# Designing a nanobody against a UPF0102 protein

How can a binder grip a surface where oily side chains, charged groups and polar backbone lie close together? Nonpolar groups favor burial, while polar ones need partners to replace the water they lose. The target posing this problem is UPF0102 protein HMPREF9628_01986 from Peptostreptococcaceae, possibly a single domain of it.

Target sequence: MKIFNFIKGRQGENLAQEYLEKNGYKIIQKNYRTKFAEIDIIAKKDNILSFIEVKSRNSDSFGRPYEAVSESKIKKIRKNAEIFLSTTDVSYDGISFDIIEIFFYSKSINHIKSAF

Starting nanobody: EVQLVESGGGLVQPGGSLRLSCAASGRTFSDYTMAWFRQAPGQEREFVAGILAGSDITLYADSVRGRFTNSRDNSKNTLYLQMNSLRAEDTAVYYCAATPLGPYRIDKSSSFYDYWGQGTLVTVSS

Here is the predicted structure of the unmutated complex.
């Protein structure tokens, strides 16, 4: 079960990357890991750095709102983003915290900008 | 809707310090992304510092990094800008700005912010 979810998580992240690239984003880094947490995708468009959490599902619930990131995970992602910002040489004019939802069976993607 | 009032500006010598305050009235401002901008005569508004909604994550303009500290006190609905090691080029009218509720984003473009104070003048002169 966990190995299956890991494979689906990586497939979801690859689909999110393809979506982002098709929408004009440059991928800065994937799976940015520190001892505190991991950020799934860091990407840049219009000089805004986006810190992206990817959430994968087999199917969407028609009409369902996006799934929020837990408060605990938000704090960890934000801590990792602070570390990245303190060490990066990448230029930027802003930051954003986004969710990308991937629905495998419907093959739909929902990019929720500045969600957390 | 939020109303913003800056205070704490004044005349200061180079190398001196000043603390600006931005008091927010109405709703709790901790849910807004907020920023300081400044404008010298003949110049466009320039981003100084921003603080992300719901957190203490801040961005600074390169020209002020290490000298200015942006912070907020949610119990007083007040944003502070502590300005140390002031220089003549820091002379400007300083504005407090806020986004609408919702976006978790800091942007250095002034067009991102809907709510603005009236400004407080900081003059750095010998």

Every structure and binding outcome here comes from prediction, with no measurement behind it. Residues are numbered sequentially along each chain, without an antibody numbering scheme. Each variant is built on, and compared with, the best design so far, called the template. All mutations are in the nanobody.

## 1. Gly54→Ile and Lys108→Tyr

Problem: What happens with Gly54→Ile in CDR2 and Lys108→Tyr in CDR3 together?

Solution: The variant ranks far worse and has no reliable pose. In the template, Gly54's backbone hydrogen-bonds to target Arg78, while Lys108 rests against target Asp93 and pairs with its backbone. Added bulk or lost charge could be responsible, but the two effects cannot be separated.

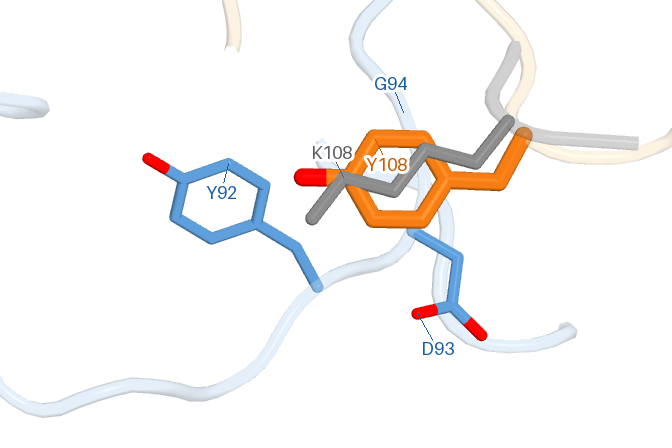
Lys108→Tyr near target Tyr92, Asp93 and Gly94, with the old side chain gray, the new one orange and target residues blue. Only one of the repeated predictions is pictured each time, with dashes for its possible hydrogen bonds; the text follows the consensus of the predictions, so the two can differ.

## 2. Thr99→Ser

Problem: Does Thr99→Ser, removing a methyl group in CDR3, matter?

Solution: Yes, predicted affinity is much lower. Neither residue steadily touches the target, yet binder Ser55 loses its packing on target Arg78, and binder Tyr104 its backbone bond to target Ser114. This suggests an indirect effect on loop shape.

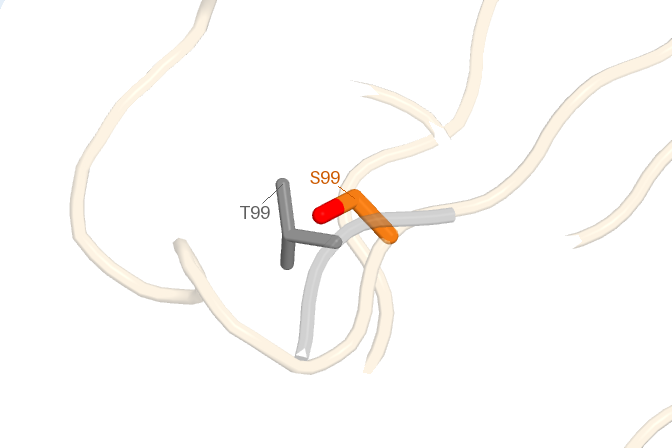
Thr99→Ser, with no target residue close enough to draw.

## 3. Pro103→Ala

Problem: How does CDR3 respond to Pro103→Ala?

Solution: The modelled interface improves, making this the new template. Both residues only graze target Ser114, but binder Tyr104 now packs on target Arg78, while binder Ser55 stops doing so. Removing proline's ring may let the neighboring tyrosine settle more favorably.

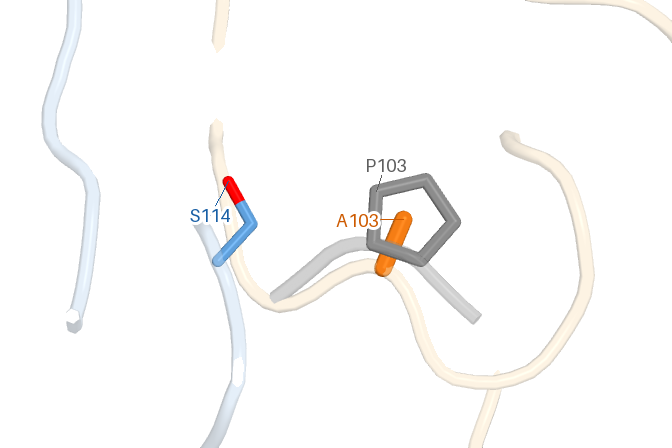
Pro103→Ala beside target Ser114.

## 4. Leu52→Val

Problem: What does Leu52→Val do in CDR2?

Solution: The design ranks far worse, with no dependable placement on the target. Leu52 packs against target Phe97. Shorter valine may miss that ring while offering no other interaction in exchange.

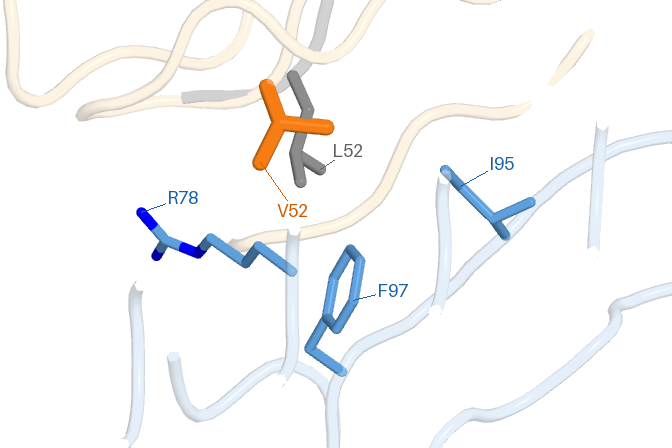
Leu52→Val near target Arg78, Ile95 and Phe97.

## 5. Ser55→Gln

Problem: How does a longer polar side chain, Ser55→Gln, fare in CDR2?

Solution: Predicted affinity is lower. Serine brushes target Arg78, whereas glutamine finds no steady partner. Binder Leu52 gains packing on Arg78, but that apparently fails to replace binder Gly54's lost hydrogen bond to it.

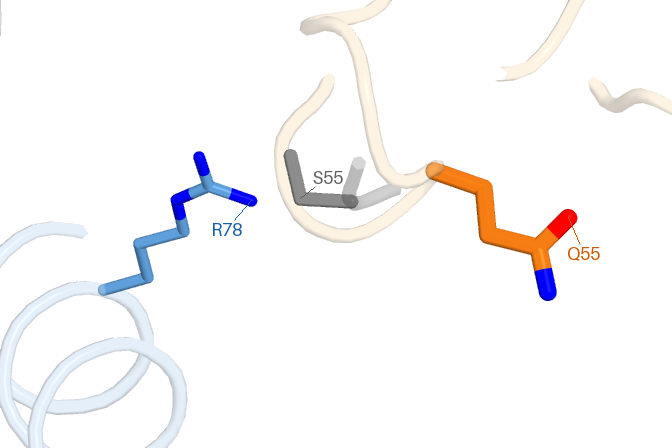
Ser55→Gln near target Arg78.

## 6. Ile106→Asn

Problem: What follows from Ile106→Asn in CDR3?

Solution: The variant ranks much worse, and its pose is uncertain. Ile106 both packs on target Ile95 and pairs with its backbone. Asparagine keeps the same backbone groups, but its polar amide is probably a poor partner for that hydrocarbon side chain.

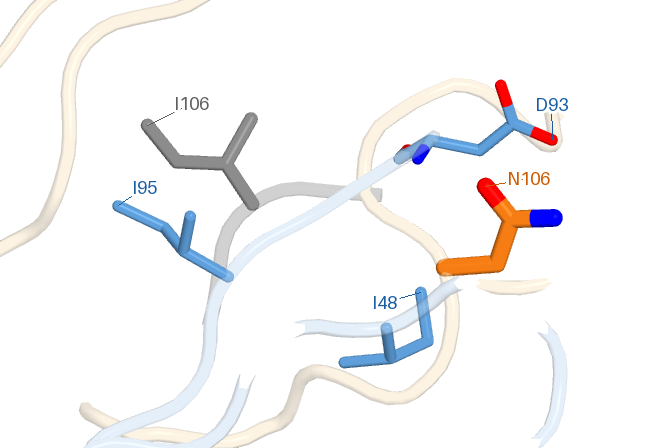
Ile106→Asn, overlaid on the earlier design's pose, near target Ile48, Asp93 and Ile95.

## 7. Tyr104→Leu

Problem: What is the effect of Tyr104→Leu in CDR3?

Solution: The modelled interface deteriorates sharply. Tyrosine packs on target Arg78, Ser114, Ala115 and Phe116, and makes backbone bonds with Phe97 and Ser114. Leucine keeps only the Phe116 contact, although binder Ala53 gains a backbone bond to Arg78. Tyrosine's particular shape seems to hold this stretch of backbone in place.

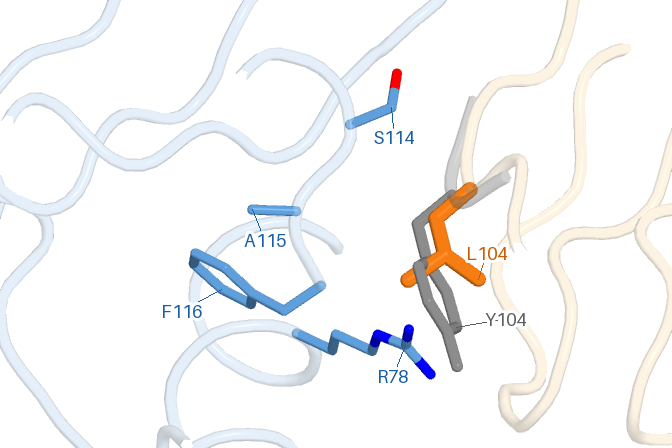
Tyr104→Leu among target Arg78, Ser114, Ala115 and Phe116.

## 8. Ile57→Pro

Problem: How does CDR2 take Ile57→Pro?

Solution: Predicted affinity is far lower. Proline still packs on target Arg78, Glu82 and Phe97, so the cost seems to lie nearby. Binder Leu59 leaves target Gly94 and Ile95, and binder Gly54 loses its bond to Arg78, which binder Leu52 now touches.

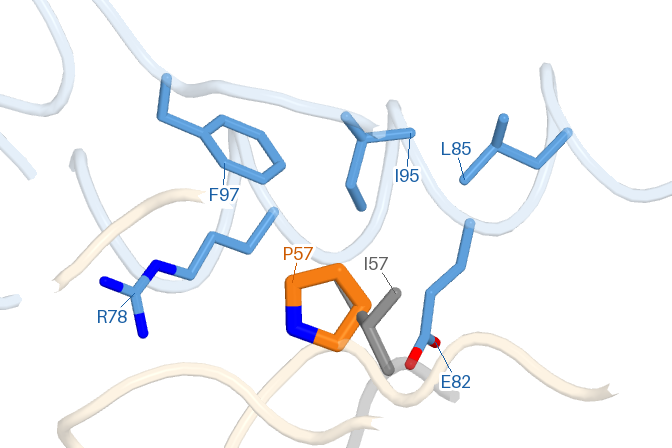
Ile57→Pro near target Arg78, Glu82, Leu85, Ile95 and Phe97.

## 9. Thr33→Ser and Ile106→Leu

Problem: What comes of pairing Thr33→Ser in CDR1 with Ile106→Leu in CDR3?

Solution: The pair ranks worse. Position 33 has no steady target contact either way, and leucine preserves both the packing and the backbone bond with target Ile95. The contacts neither explain the decline nor show which mutation causes it.

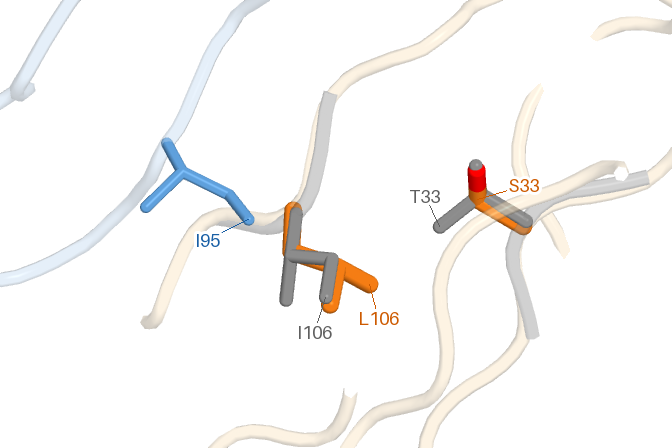
Ile106→Leu and Thr33→Ser, with target Ile95.

## 10. Thr99→Ser

Problem: What does Thr99→Ser do now that the template carries Ala103?

Solution: This time the design ranks better and becomes the template. Position 99 still makes no steady target contact, so the contacts offer no explanation. The reversal suggests that its effect depends on the rest of CDR3.

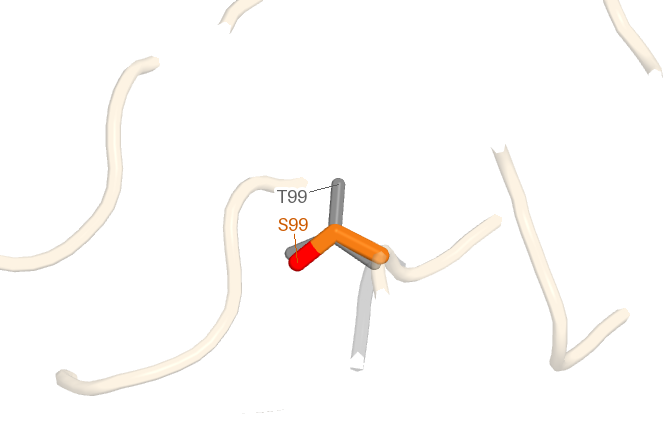
Thr99→Ser, again with no target residue near enough to show.

## 11. Lys108→Asp

Problem: What does the charge reversal Lys108→Asp bring to CDR3?

Solution: Predicted affinity is much lower, and no trustworthy pose emerges. In this template, Lys108 forms a salt bridge with target Asp93, besides packing and backbone pairing. Aspartate would replace that attraction with repulsion.

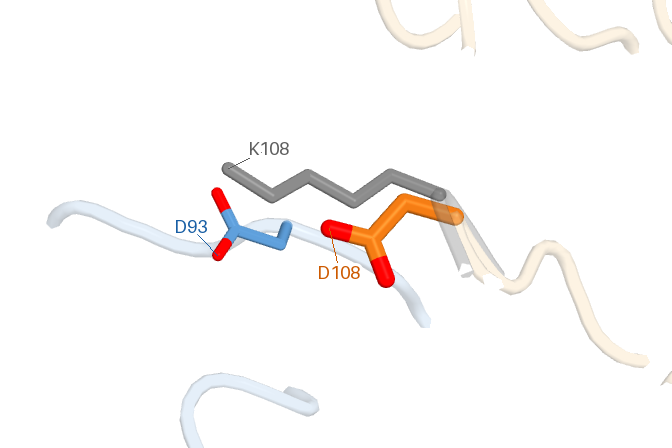
Lys108→Asp beside target Asp93.

## 12. Tyr104→Trp

Problem: How does a larger aromatic, Tyr104→Trp, fare in CDR3?

Solution: The modelled interface deteriorates greatly. Tryptophan keeps tyrosine's packing partners and the backbone bond with target Phe97, but loses the one with target Ser114. Binder Ala53 again gains a bond to target Arg78. The larger ring may displace the backbone, suggesting that fit matters beyond aromatic character.

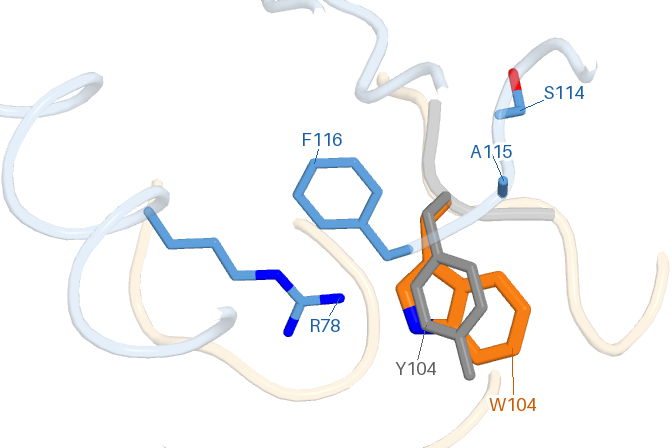
Tyr104→Trp among target Arg78, Ser114, Ala115 and Phe116.

## 13. Leu52→Asp

Problem: What if Leu52→Asp puts a negative charge in CDR2?

Solution: The variant ranks about the same, so the template stays. Position 52 trades packing on target Phe97 for a salt bridge with target Arg78. Binder Asp56 also packs on and bridges to Arg78, while binder Gly54's bond to it disappears. The backbone bond to target Ser114 passes from binder Tyr104 to Ala103. These replacements plausibly offset the losses, which valine could not do.

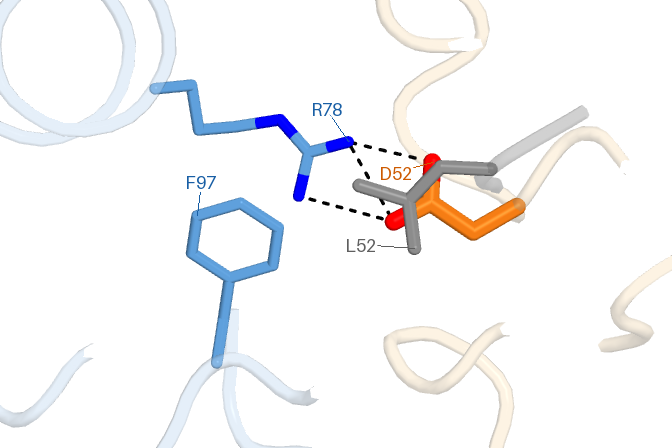
Leu52→Asp near target Arg78 and Phe97.

## 14. Ile57→Pro

Problem: How does Ile57→Pro behave in the template containing Ser99?

Solution: Predicted affinity is essentially unchanged, and the template is retained. Proline again keeps isoleucine's contacts, while the binder's Gly54 loses target Arg78 and its Leu59 loses target Gly94. Now, however, Leu59 holds on to target Ile95, and the backbones of binder Ala53 and Asp56 bond to Arg78. That may explain the milder result, although Asp56 approaches the like-charged target Glu82.

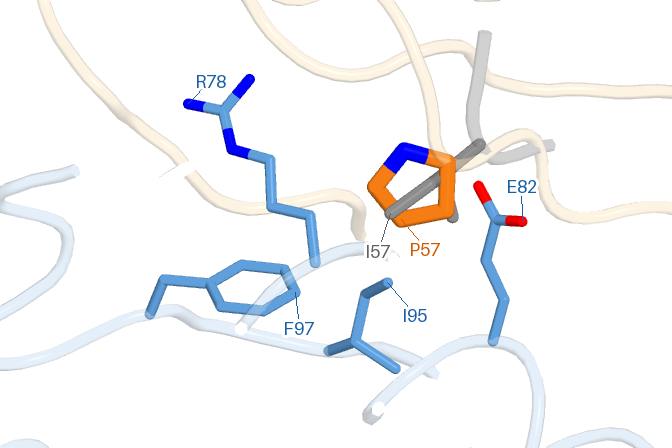
Ile57→Pro near target Arg78, Glu82, Ile95 and Phe97.

## 15. Arg105→Glu

Problem: What results from Arg105→Glu in CDR3?

Solution: The design ranks far worse and cannot be placed with confidence. Arg105 packs on target Ile48 and Ser96 without forming a salt bridge. Glutamate may be too short to cover that surface, or its charge may be unsuitable.

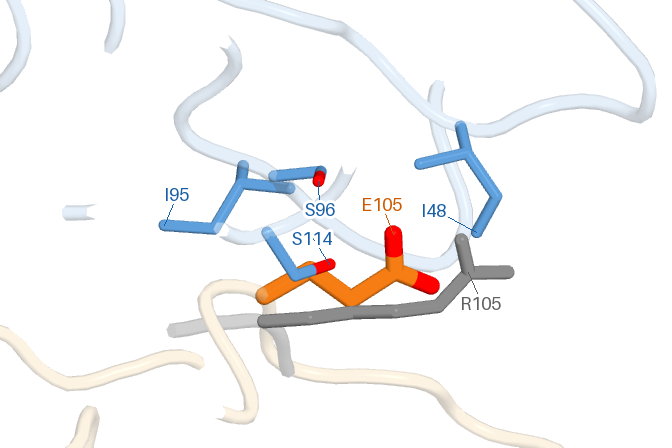
Arg105→Glu, overlaid on the earlier design's pose, near target Ile48, Ile95, Ser96 and Ser114.

## 16. Leu101→Pro and Ala103→Val

Problem: What do Leu101→Pro and Ala103→Val do together in CDR3?

Solution: The modelled interface improves, and both mutations are kept. Position 101 makes no steady target contact before or after, and 103 still just skims target Ser114. Binder Ser55 regains its packing on target Arg78. Both new residues restrict the backbone and may steady the loop, but neither can be credited alone.

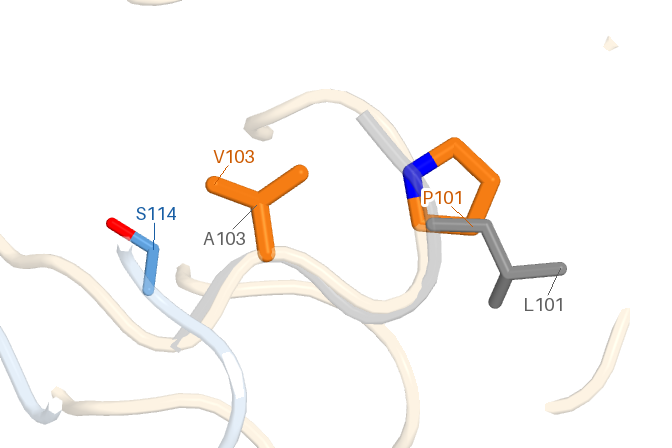
Ala103→Val and Leu101→Pro, with target Ser114.

## The resulting design

The best design overall carries Thr99→Ser, Leu101→Pro and Pro103→Val. It ranks far better than the start and has a confidently predicted interface. Its contacts match the starting ones, so the gain may come from CDR3's shape.

Final nanobody: EVQLVESGGGLVQPGGSLRLSCAASGRTFSDYTMAWFRQAPGQEREFVAGILAGSDITLYADSVRGRFTNSRDNSKNTLYLQMNSLRAEDTAVYYCAASPPGVYRIDKSSSFYDYWGQGTLVTVSS

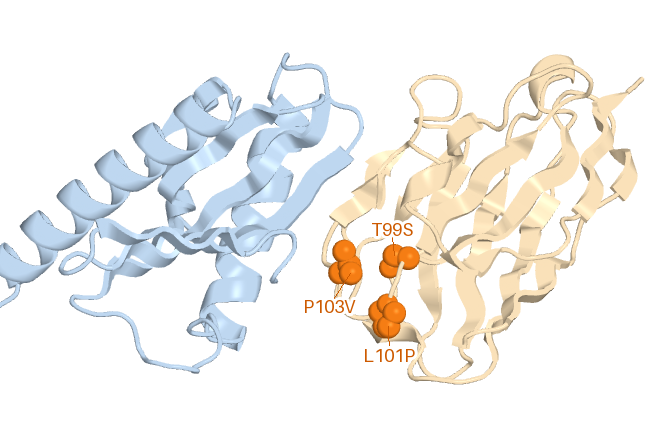
The whole final complex, with the target pale blue, the binder pale orange and side chains that differ from the start as orange spheres.

## What does this target want from a binder?

The predictions favor a CDR3 that pairs its backbone with target Asp93, Ile95, Phe97 and Ser114. Along that stretch of the binder, they favor tyrosine at 104, long arginine at 105, nonpolar isoleucine at 106 and positive lysine at 108, opposite target Asp93.

In CDR2, they favor a hydrogen bond to target Arg78, supplied here by binder Gly54, with small Ser55 beside it. Binder Ile57 and Leu59 provide nonpolar packing around target Phe97 and Ile95. Position 52 accepts either leucine against Phe97 or aspartate paired with Arg78.

The models argue against valine at 52, glutamine at 55, leucine or tryptophan at 104, asparagine at 106 and acidic residues at 105 or 108. Proline at 57 is neutral at best. Predicted gains come from CDR3 positions with little or no target contact, where a mutation's effect can reverse as its neighbors change.